Designing a nanobody against a lasso peptide biosynthesis B2 protein

The target is the lasso peptide biosynthesis B2 protein from Sphingomicrobium, possibly a single domain of it: MSKRPGPLLLAETFGDLVAASLALRLRSFEAIVSGRDAPANLPQVAPHDAVMLERALKAWNRRLPWRTLCFEQGLAAERWLRRRGLASRLHYGAAGRGEGPVAHVWVTSGTVPVVGCEQAGEFVELAQFPHAEAPQSREN

The starting nanobody, numbered sequentially along its chain, is: QVQLQESGGGLVQPGGSLRLSCAASGTNIEYSRIGWYRQAPGKERELVASIRYDDDTKYAESVEGRFTISRDNVKNTLYLQMNSLKPEDTAMYYCRDFFHGSWGQGTQVTVSS

Modelled complex:
């Protein structure tokens, strides 16, 4: 029923996932994201394109011989958005109070959720990249 | 601030129908996944149905074919049409915005002869 990602999008997201996986093998997640710089006033991704991007990234997660986790998915989405001059913000949070923290990464483009956002409400946001103050209200 | 207000619950006979509403503010339900959960006494809260921008809908197996989720993006309101209700559908029904993790206060649905 829903449209499938096209071949170009699949090819681009494959490259983005490979680059994200390689970066994480060579550097810590914190080192990768702490140097983020983004021009102000970039347009947000169209909601349809965000859905297709998410589908493409998740399709690769099921097919690649290595696991692509939320960190790789988030970095890949960010790379795709930045390459197109679109707004991107990577969010990092934790959950699992009383069992120890579980980390999660999700990406938005302005007000449009891109990847990882369906789980975001289960996590306390600790940081955003490019850098911003952590939202205090999510800790309650 | 995200606020979700459910309405439309009540007492109905088996085989009857109800339509639940969830008026949302502080979130744009068009861009988020939003849905309905229910909790029967002594049971855990369970997903009933959810919907996203591209009309990607998900239904619990126990309600598929009987319940229909829909939304009105102008009114920022989520709906659940419940047909062919069974006593097993008796529960408190909650609206949830998955992106913000917000819940409504719930509306009671009771199916009894």
């Amino acid at each position: 029923m829903s449209k499938r990602p096209g071949p170009l999008l699949l090819a681009e997201t494959f490259g983005d996932l490979v680059a994200a996986s390689l970066a994480l093998r060579l550097r810590s997640f914190e080192a990768i994201v702490s140097g983020r710089d983004a021009p102000a006033n970039l347009p947000q991704v169209a909601p349809h394109d965000a859905v297709m991007l998410e589908r493409a990234l998740k399709a690769w997660n099921r097919r690649l011989p290595w696991r692509t986790l939320c960190f790789e998915q988030g970095l890949a989405a960010e790379r795709w958005l930045r390459r197109r001059g679109l707004a991107s913000r990577l969010h990092y949070g934790a959950a699992g109070r009383g069992e120890g923290p579980v980390a999660h990464v999700w990406v938005t483009s302005g007000t449009v959720p891109v990847v990882g956002c369906e789980q975001a409400g289960e996590f306390v946001e600790l940081a955003q990249f490019p850098h911003a103050e952590a939202p205090q209200s999510r800790e309650n | 601030q995200v606020q979700l207000q459910e309405s439309g619950g009540g007492l109905v006979q088996p085989g009857g129908s109800l339509r639940l509403s969830c008026a949302a503010s502080g979130t744009n339900i068009e861009y988020s996944r939003i849905g309905w959960y229910r909790q029967a006494p002594g049971k855990e809260r369970e997903l009933v149905a959810s919907i996203r921008y591209d009309d990607d809908t998900k239904y619990a197996e126990s309600v598929e074919g009987r319940f229909t989720i829909s939304r009105d993006n102008v009114k920022n309101t989520l709906y659940l049409q419940m047909n062919s209700l069974k006593p097993e559908d008796t529960a408190m029904y909650y609206c949830r915005d998955f992106f913000h993790g917000s819940w409504g206060q719930g509306t009671q649905v009771t199916v009894s002869s």

All structures and outcomes described here are computed predictions, plausible but unverified by measurement.

Mutant 1. When tyrosine in place of Arg33 (CDR1) and tryptophan in place of Phe98 (CDR3) enter the starting nanobody, our first reference, predicted binding declines. Neither design settles into a reliable position on the target, so contacts cannot explain the decline. The reference stays.

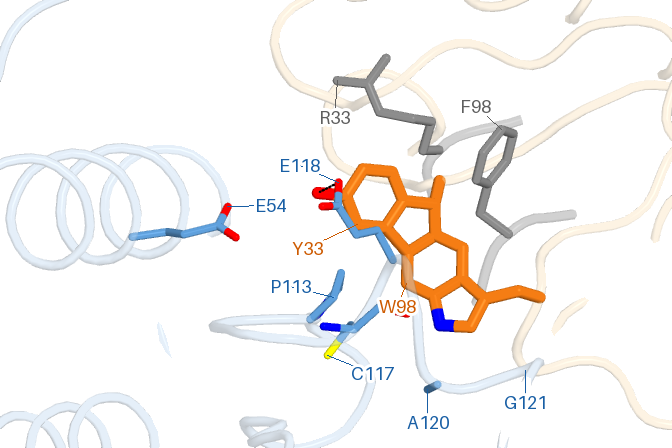
Binder Tyr33 and Trp98 are shown with target Glu54, Pro113, Glu118 and Gly121, with old side chains gray, new ones orange and target residues blue. Each close-up shows one of several predicted models, with close polar atoms joined by dashes; the discussion ignores those that don't recur across predictions.

Mutant 2. Histidine in place of Tyr31, in CDR1: predicted binding is down against the reference. The new ring is smaller and more polar, but with no dependable complex we cannot say what it meets. Tyr31 is kept.

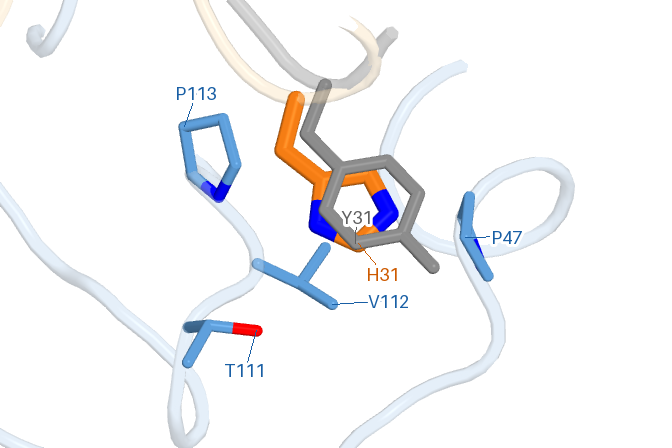
Histidine in place of binder Tyr31 is shown with target Pro47, Thr111, Val112 and Pro113.

Mutant 3. With phenylalanine in place of Tyr31 and lysine in place of Arg52 (CDR2), the nanobody is predicted to bind about as well as the reference. Both replacements are conservative, one preserving an aromatic ring and the other a positive charge. The binding position remains uncertain, and neither is adopted.

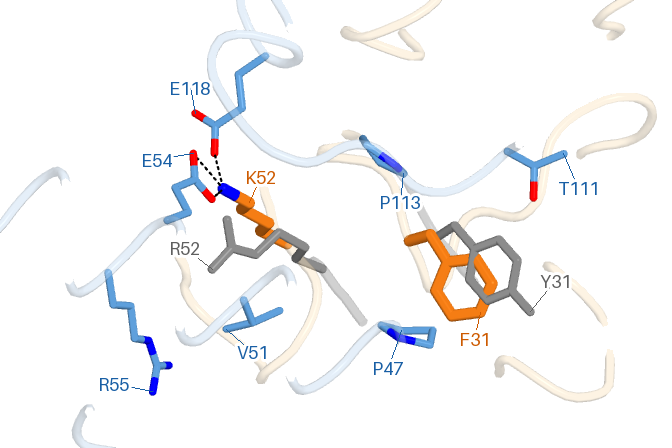
Binder Phe31 and Lys52 are shown with target Pro47, Glu54, Pro113 and Glu118.

Mutant 4. For this binder, serine in place of Asp54 (CDR2) with arginine in place of Phe99 (CDR3) hinders predicted binding. The pair removes a negative charge and trades a hydrophobic ring for a positive one's long, flexible side chain. There are still no trustworthy contacts to interpret, and both are dropped.

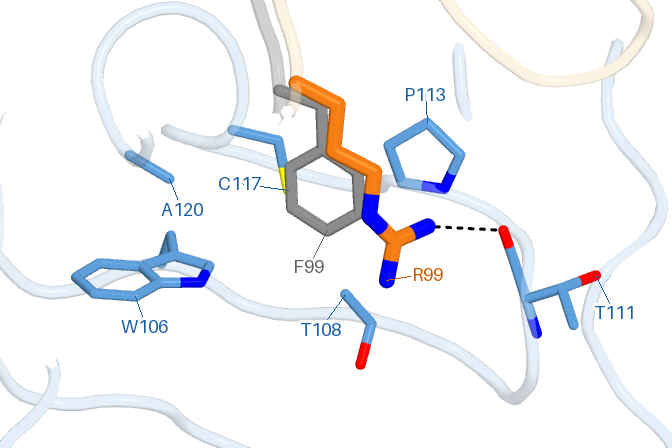
Arginine in place of binder Phe99 is shown with target Trp106, Thr108, Cys117 and Ala120.

Mutant 5. When threonine in place of Tyr53 (CDR2) and serine in place of His100 (CDR3) are introduced, modelled binding declines. Each swaps a ring for a small polar group, but without a settled complex the cause is unknown. The starting design remains the reference.

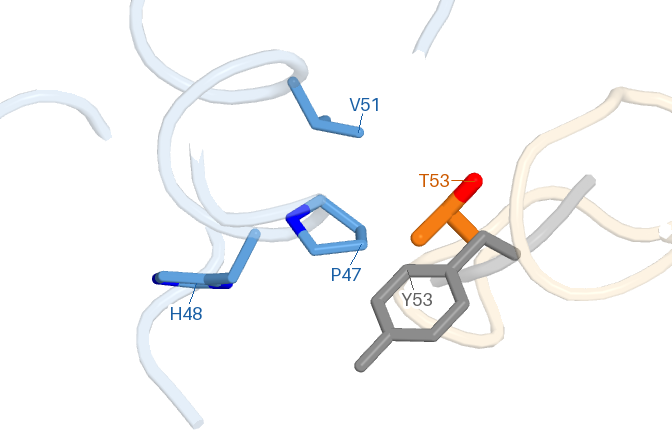
Threonine in place of binder Tyr53 is shown with target Pro47, His48 and Val51.

Mutant 6. Histidine in place of Ser32 (CDR1) and tyrosine in place of Phe99: predicted binding is up by a large margin. A well-defined complex now appears. Binder His32 rests on target Pro113, while binder Tyr99 lies against target Trp106, Thr108, Cys117 and Ala120 and forms a backbone-to-backbone hydrogen bond with target Gly121. Rings stack well on proline and cover largely nonpolar surfaces, which may explain the gain, though the two replacements share the credit. This mutant becomes the reference.

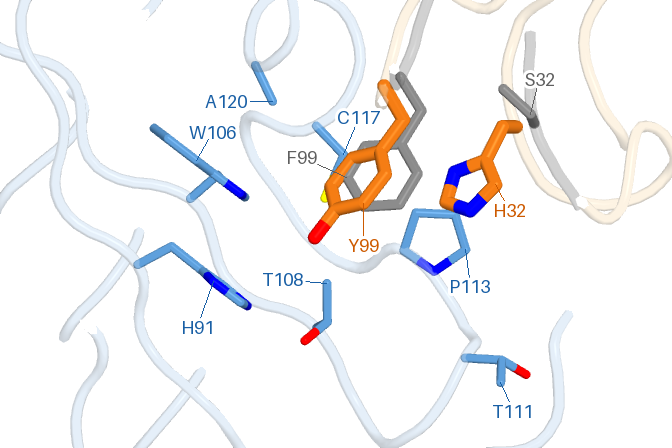
Binder His32 and Tyr99 are shown with target Trp106, Thr108, Pro113, Cys117 and Ala120.

Mutant 7. With tyrosine in place of Arg52 and histidine in place of Phe98, the nanobody is predicted to be a severely compromised binder. In the reference, binder Arg52 forms salt bridges with target Glu54 and Glu118, despite lying near the target's positive Arg55 and Lys58. Binder Phe98 leans on target Glu118 and hydrogen-bonds to target Gly121, backbone to backbone. The mutant has no reliable position, perhaps because it lacks that positive charge, that nonpolar ring, or both. We keep the reference.

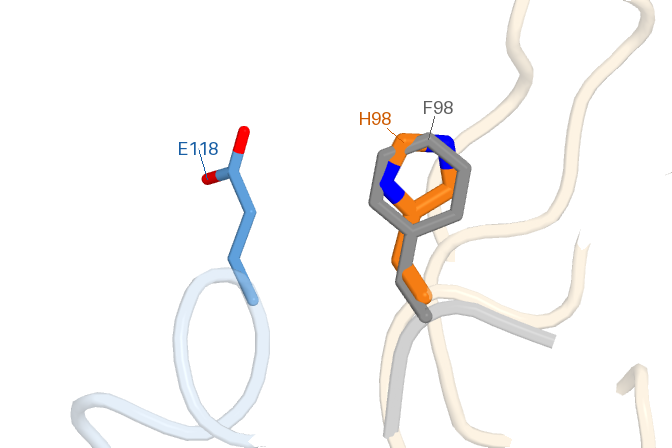
Histidine in place of binder Phe98 is shown with target Glu118.

Mutant 8. Tyrosine in place of Arg52, this time with arginine in place of Tyr99, greatly hinders predicted binding. The defined complex is lost again. Tyrosine cannot form salt bridges with target Glu54 and Glu118, and arginine brings a charge to the mostly nonpolar patch around target Trp106. Either could be responsible, and neither is kept.

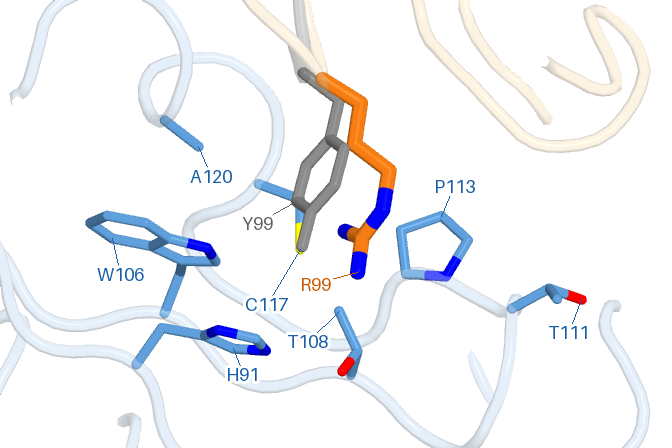
Arginine in place of binder Tyr99, with the mutant laid onto the earlier design's pose, is shown with target Trp106, Thr108, Cys117 and Ala120.

Mutant 9. When aspartate in place of Glu30 (CDR1) and phenylalanine in place of Tyr99 are introduced, computed binding declines. Binder position 30 makes no lasting contact with either acid. Phe99 retains target Thr108, Cys117, Ala120 and the Gly121 backbone bond, but no longer reaches Trp106. The tyrosine hydroxyl may supply that reach, although Asp30 could also contribute to the decline. The reference stands.

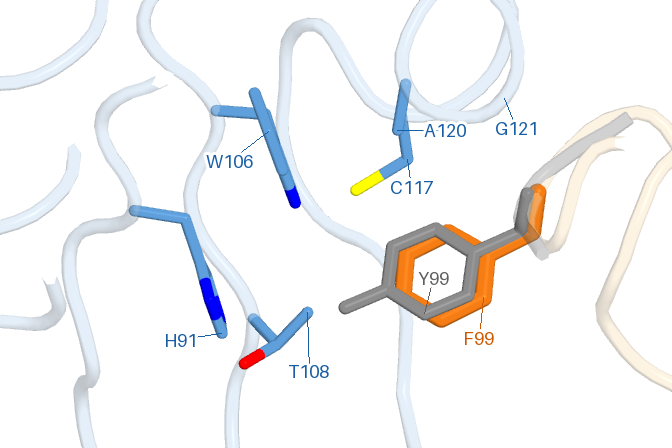
Phenylalanine in place of binder Tyr99 is shown with target Trp106, Thr108, Cys117, Ala120 and Gly121.

Mutant 10. Threonine in place of Arg96 (CDR3) and leucine in place of Tyr99: predicted binding is far down. Binder Arg96 only grazes target Gly121 and Glu122 in the reference, whereas Tyr99 is central to the interface, and the mutant finds no dependable position. Leucine is plausibly too short to do the ring's work, but losing Arg96 may matter too. Both are discarded.

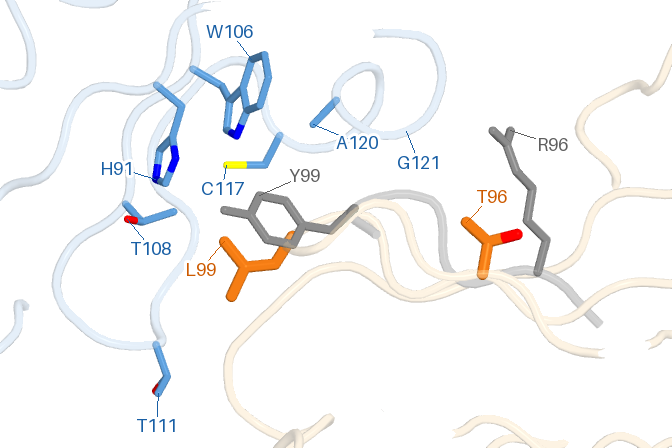
Binder Thr96 and Leu99 are shown with target Trp106, Thr108, Cys117, Ala120 and Gly121.

Mutant 11. With arginine in place of Phe98 alone, the nanobody is predicted to bind far more weakly than the reference. The complex becomes uncertain, and the packing on target Glu118 and backbone bond to target Gly121 can no longer be established. Note that a nearby glutamate does not guarantee a place for arginine. The phenyl ring probably serves to cover the carbon portion of Glu118 and steady the loop, and it stays.

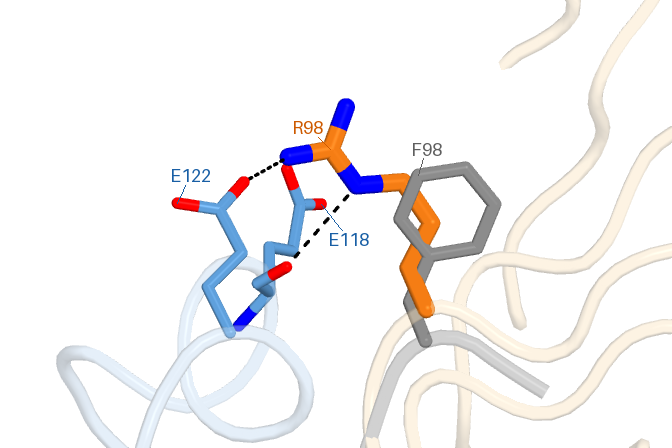
Arginine in place of binder Phe98 is shown with target Glu118 and Glu122.

Mutant 12. For this binder, lysine in place of His32 with phenylalanine in place of Tyr99 hinders modelled binding. Where histidine sat against target Pro113, lysine merely brushes Pro113 and Thr111. Binder Phe99 again misses target Trp106, while binder Tyr53 picks up a contact with target His48. Looser packing at both replaced positions is a reasonable explanation, and the reference is unchanged.

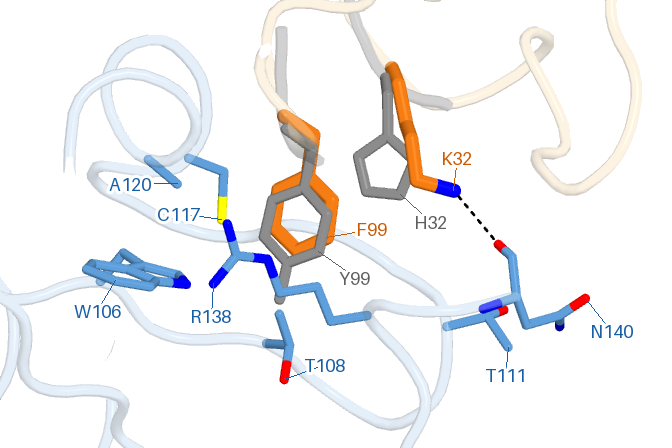
Binder Lys32 and Phe99 are shown with target Trp106, Thr108, Thr111, Cys117 and Ala120.

Mutant 13. When lysine in place of Arg52 is introduced by itself, predicted binding improves. Lysine preserves the salt bridges to target Glu54 and Glu118 and also packs against Glu118. Elsewhere, binder Tyr99 gains contact with target Arg138, and binder Asp54 loses a salt bridge to target Arg55. The slimmer side chain may fit better among these charges. It brought no gain in mutant 3, but there it came with Phe31 in a design lacking a defined complex. This is the new reference.

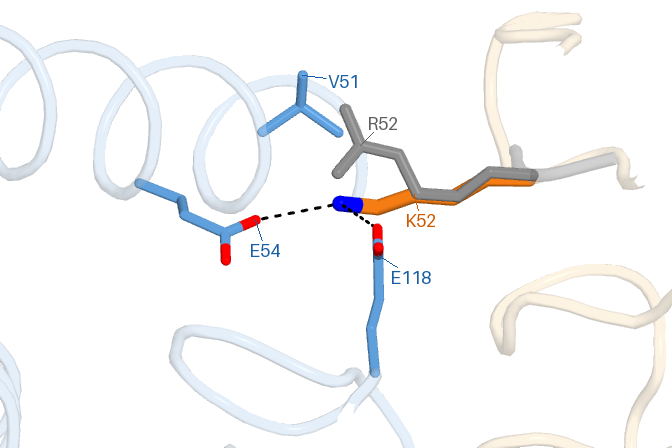
Lysine in place of binder Arg52 is shown with target Val51, Glu54 and Glu118.

Mutant 14. Leucine in place of Tyr53: predicted binding is up. Tyrosine touched target Pro47, while leucine touches both Pro47 and Val51, on a target helix. Binder Asp54 now also meets Val51, and binder Lys52 lies near the like charge of target Lys58. A branched hydrophobic side chain seems to suit this nonpolar patch, and Leu53 is carried forward.

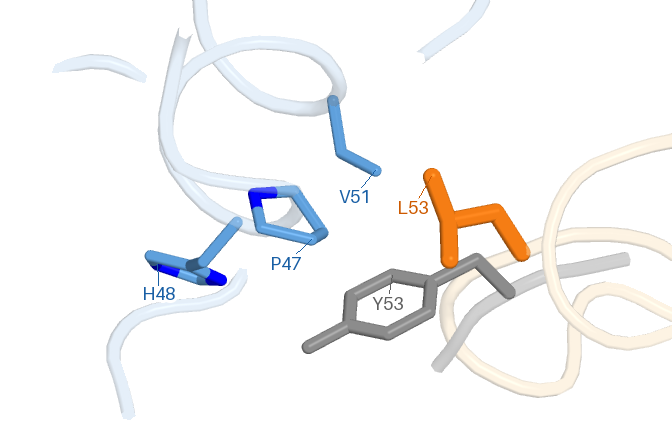
Leucine in place of binder Tyr53 is shown with target Pro47, His48 and Val51.

Mutant 15. With valine in place of Ile34, in CDR1, the nanobody is predicted to be roughly equivalent to the reference. Neither residue makes steady contact with the target. Binder His32 loses a contact with target Asn140, apparently at little cost. Ile34 is retained.

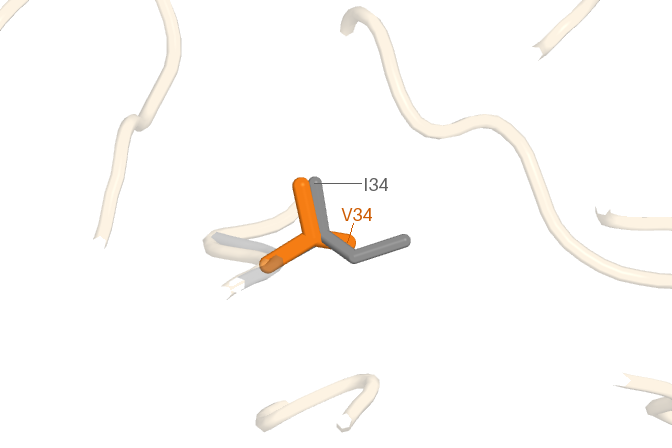
Valine in place of binder Ile34 is shown, with no target residue near enough to draw.

Mutant 16. Arginine in place of Asn28 (CDR1) with phenylalanine in place of Tyr99 greatly hinders computed binding. Binder Asn28 had only glancing contact with target Asn140, while Tyr99 covered the patch that includes target Trp106 and Arg138. No reliable complex remains. Mutants 9 and 12 kept theirs with Phe99, so Arg28 may add to the damage, though the contacts do not show how. We keep the reference.

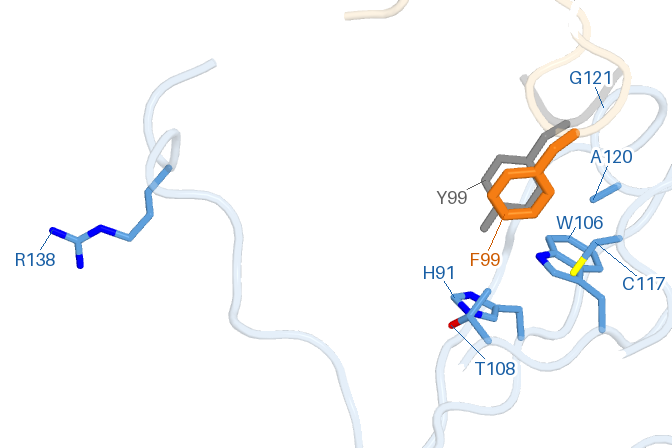
Phenylalanine in place of binder Tyr99 is shown with target Trp106, Cys117, Ala120, Gly121 and Arg138.

Mutant 17. When glycine in place of Asp54 and isoleucine in place of Thr57, both in CDR2, are introduced, predicted binding improves. Binder Asp54 lay against target Val51, whereas Gly54 uses its backbone to hydrogen-bond to target Arg55. Removing a charge from beside valine and freeing the loop may both help. Binder position 57 has no steady contact before or after, but an indirect effect cannot be excluded. Both replacements enter the reference.

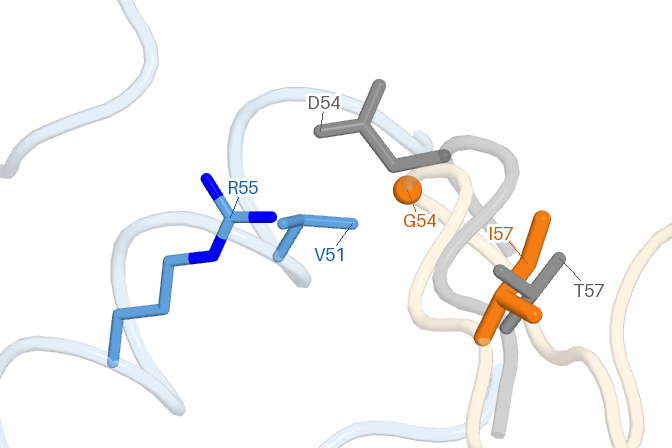
Binder Gly54 and Ile57 are shown with target Val51 and Arg55.

Mutant 18. Tyrosine in place of Leu53: predicted binding is down. Tyrosine now touches both target Pro47 and Val51, just as leucine does, so reaching Val51 cannot be the whole of leucine's advantage. However, binder Tyr31 loses target Thr111, and binder Gly54 loses its hydrogen bond to target Arg55. The bulkier ring probably shifts its neighbors, and Leu53 stays.

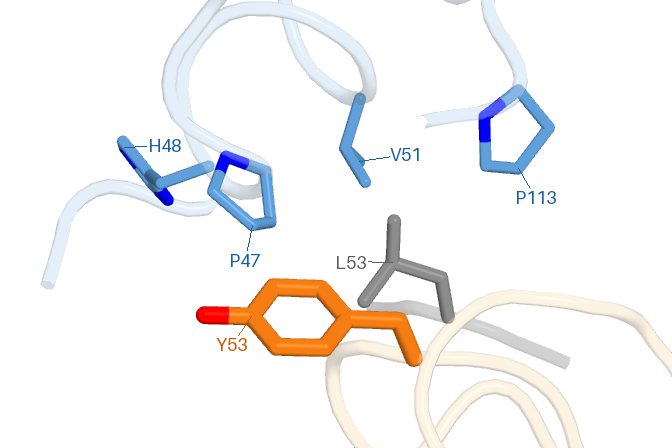
Tyrosine in place of binder Leu53 is shown with target Pro47, His48, Val51 and Pro113.

The best design overall is mutant 17, carrying His32, Lys52, Leu53, Gly54, Ile57 and Tyr99. It has a confidently modelled interface and is predicted to bind far better than the starting nanobody.

Its sequence is: QVQLQESGGGLVQPGGSLRLSCAASGTNIEYHRIGWYRQAPGKERELVASIKLGDDIKYAESVEGRFTISRDNVKNTLYLQMNSLKPEDTAMYYCRDFYHGSWGQGTQVTVSS

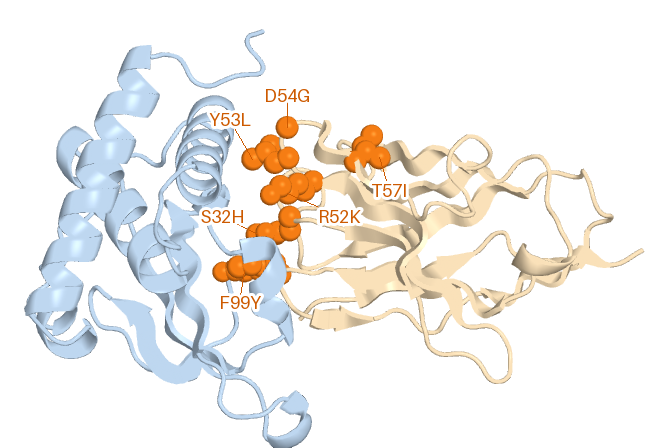
The whole final complex is shown with the target pale blue, the binder pale orange and the side chains that differ from the start as orange spheres.

What, then, does this target want? In CDR3, the predictions favor two aromatic residues. Binder Phe98 packs on target Glu118, binder Tyr99 covers target Trp106, Cys117, Ala120 and Arg138, and both bond through their backbones to target Gly121. In CDR1, they favor keeping the rings around target Pro113: His32, and Tyr31, which also meets target Pro47, Thr111 and Val112. Binder Arg33 adds packing and a salt bridge with target Glu118.

In CDR2, the predictions favor a positive charge at position 52, preferably lysine, for target Glu54 and Glu118, and leucine at 53 for target Pro47 and Val51. Glycine at 54 offers its backbone to target Arg55, though its predicted benefit is seen only together with Ile57.

The clearest things to avoid, by these predictions, are arginine at binder position 98, tyrosine in place of Leu53 and histidine at 31. Losing the charge at 52, losing the ring at 32 and exchanging Tyr99 for phenylalanine, leucine or arginine also look unfavorable, although each of these is seen only alongside another replacement.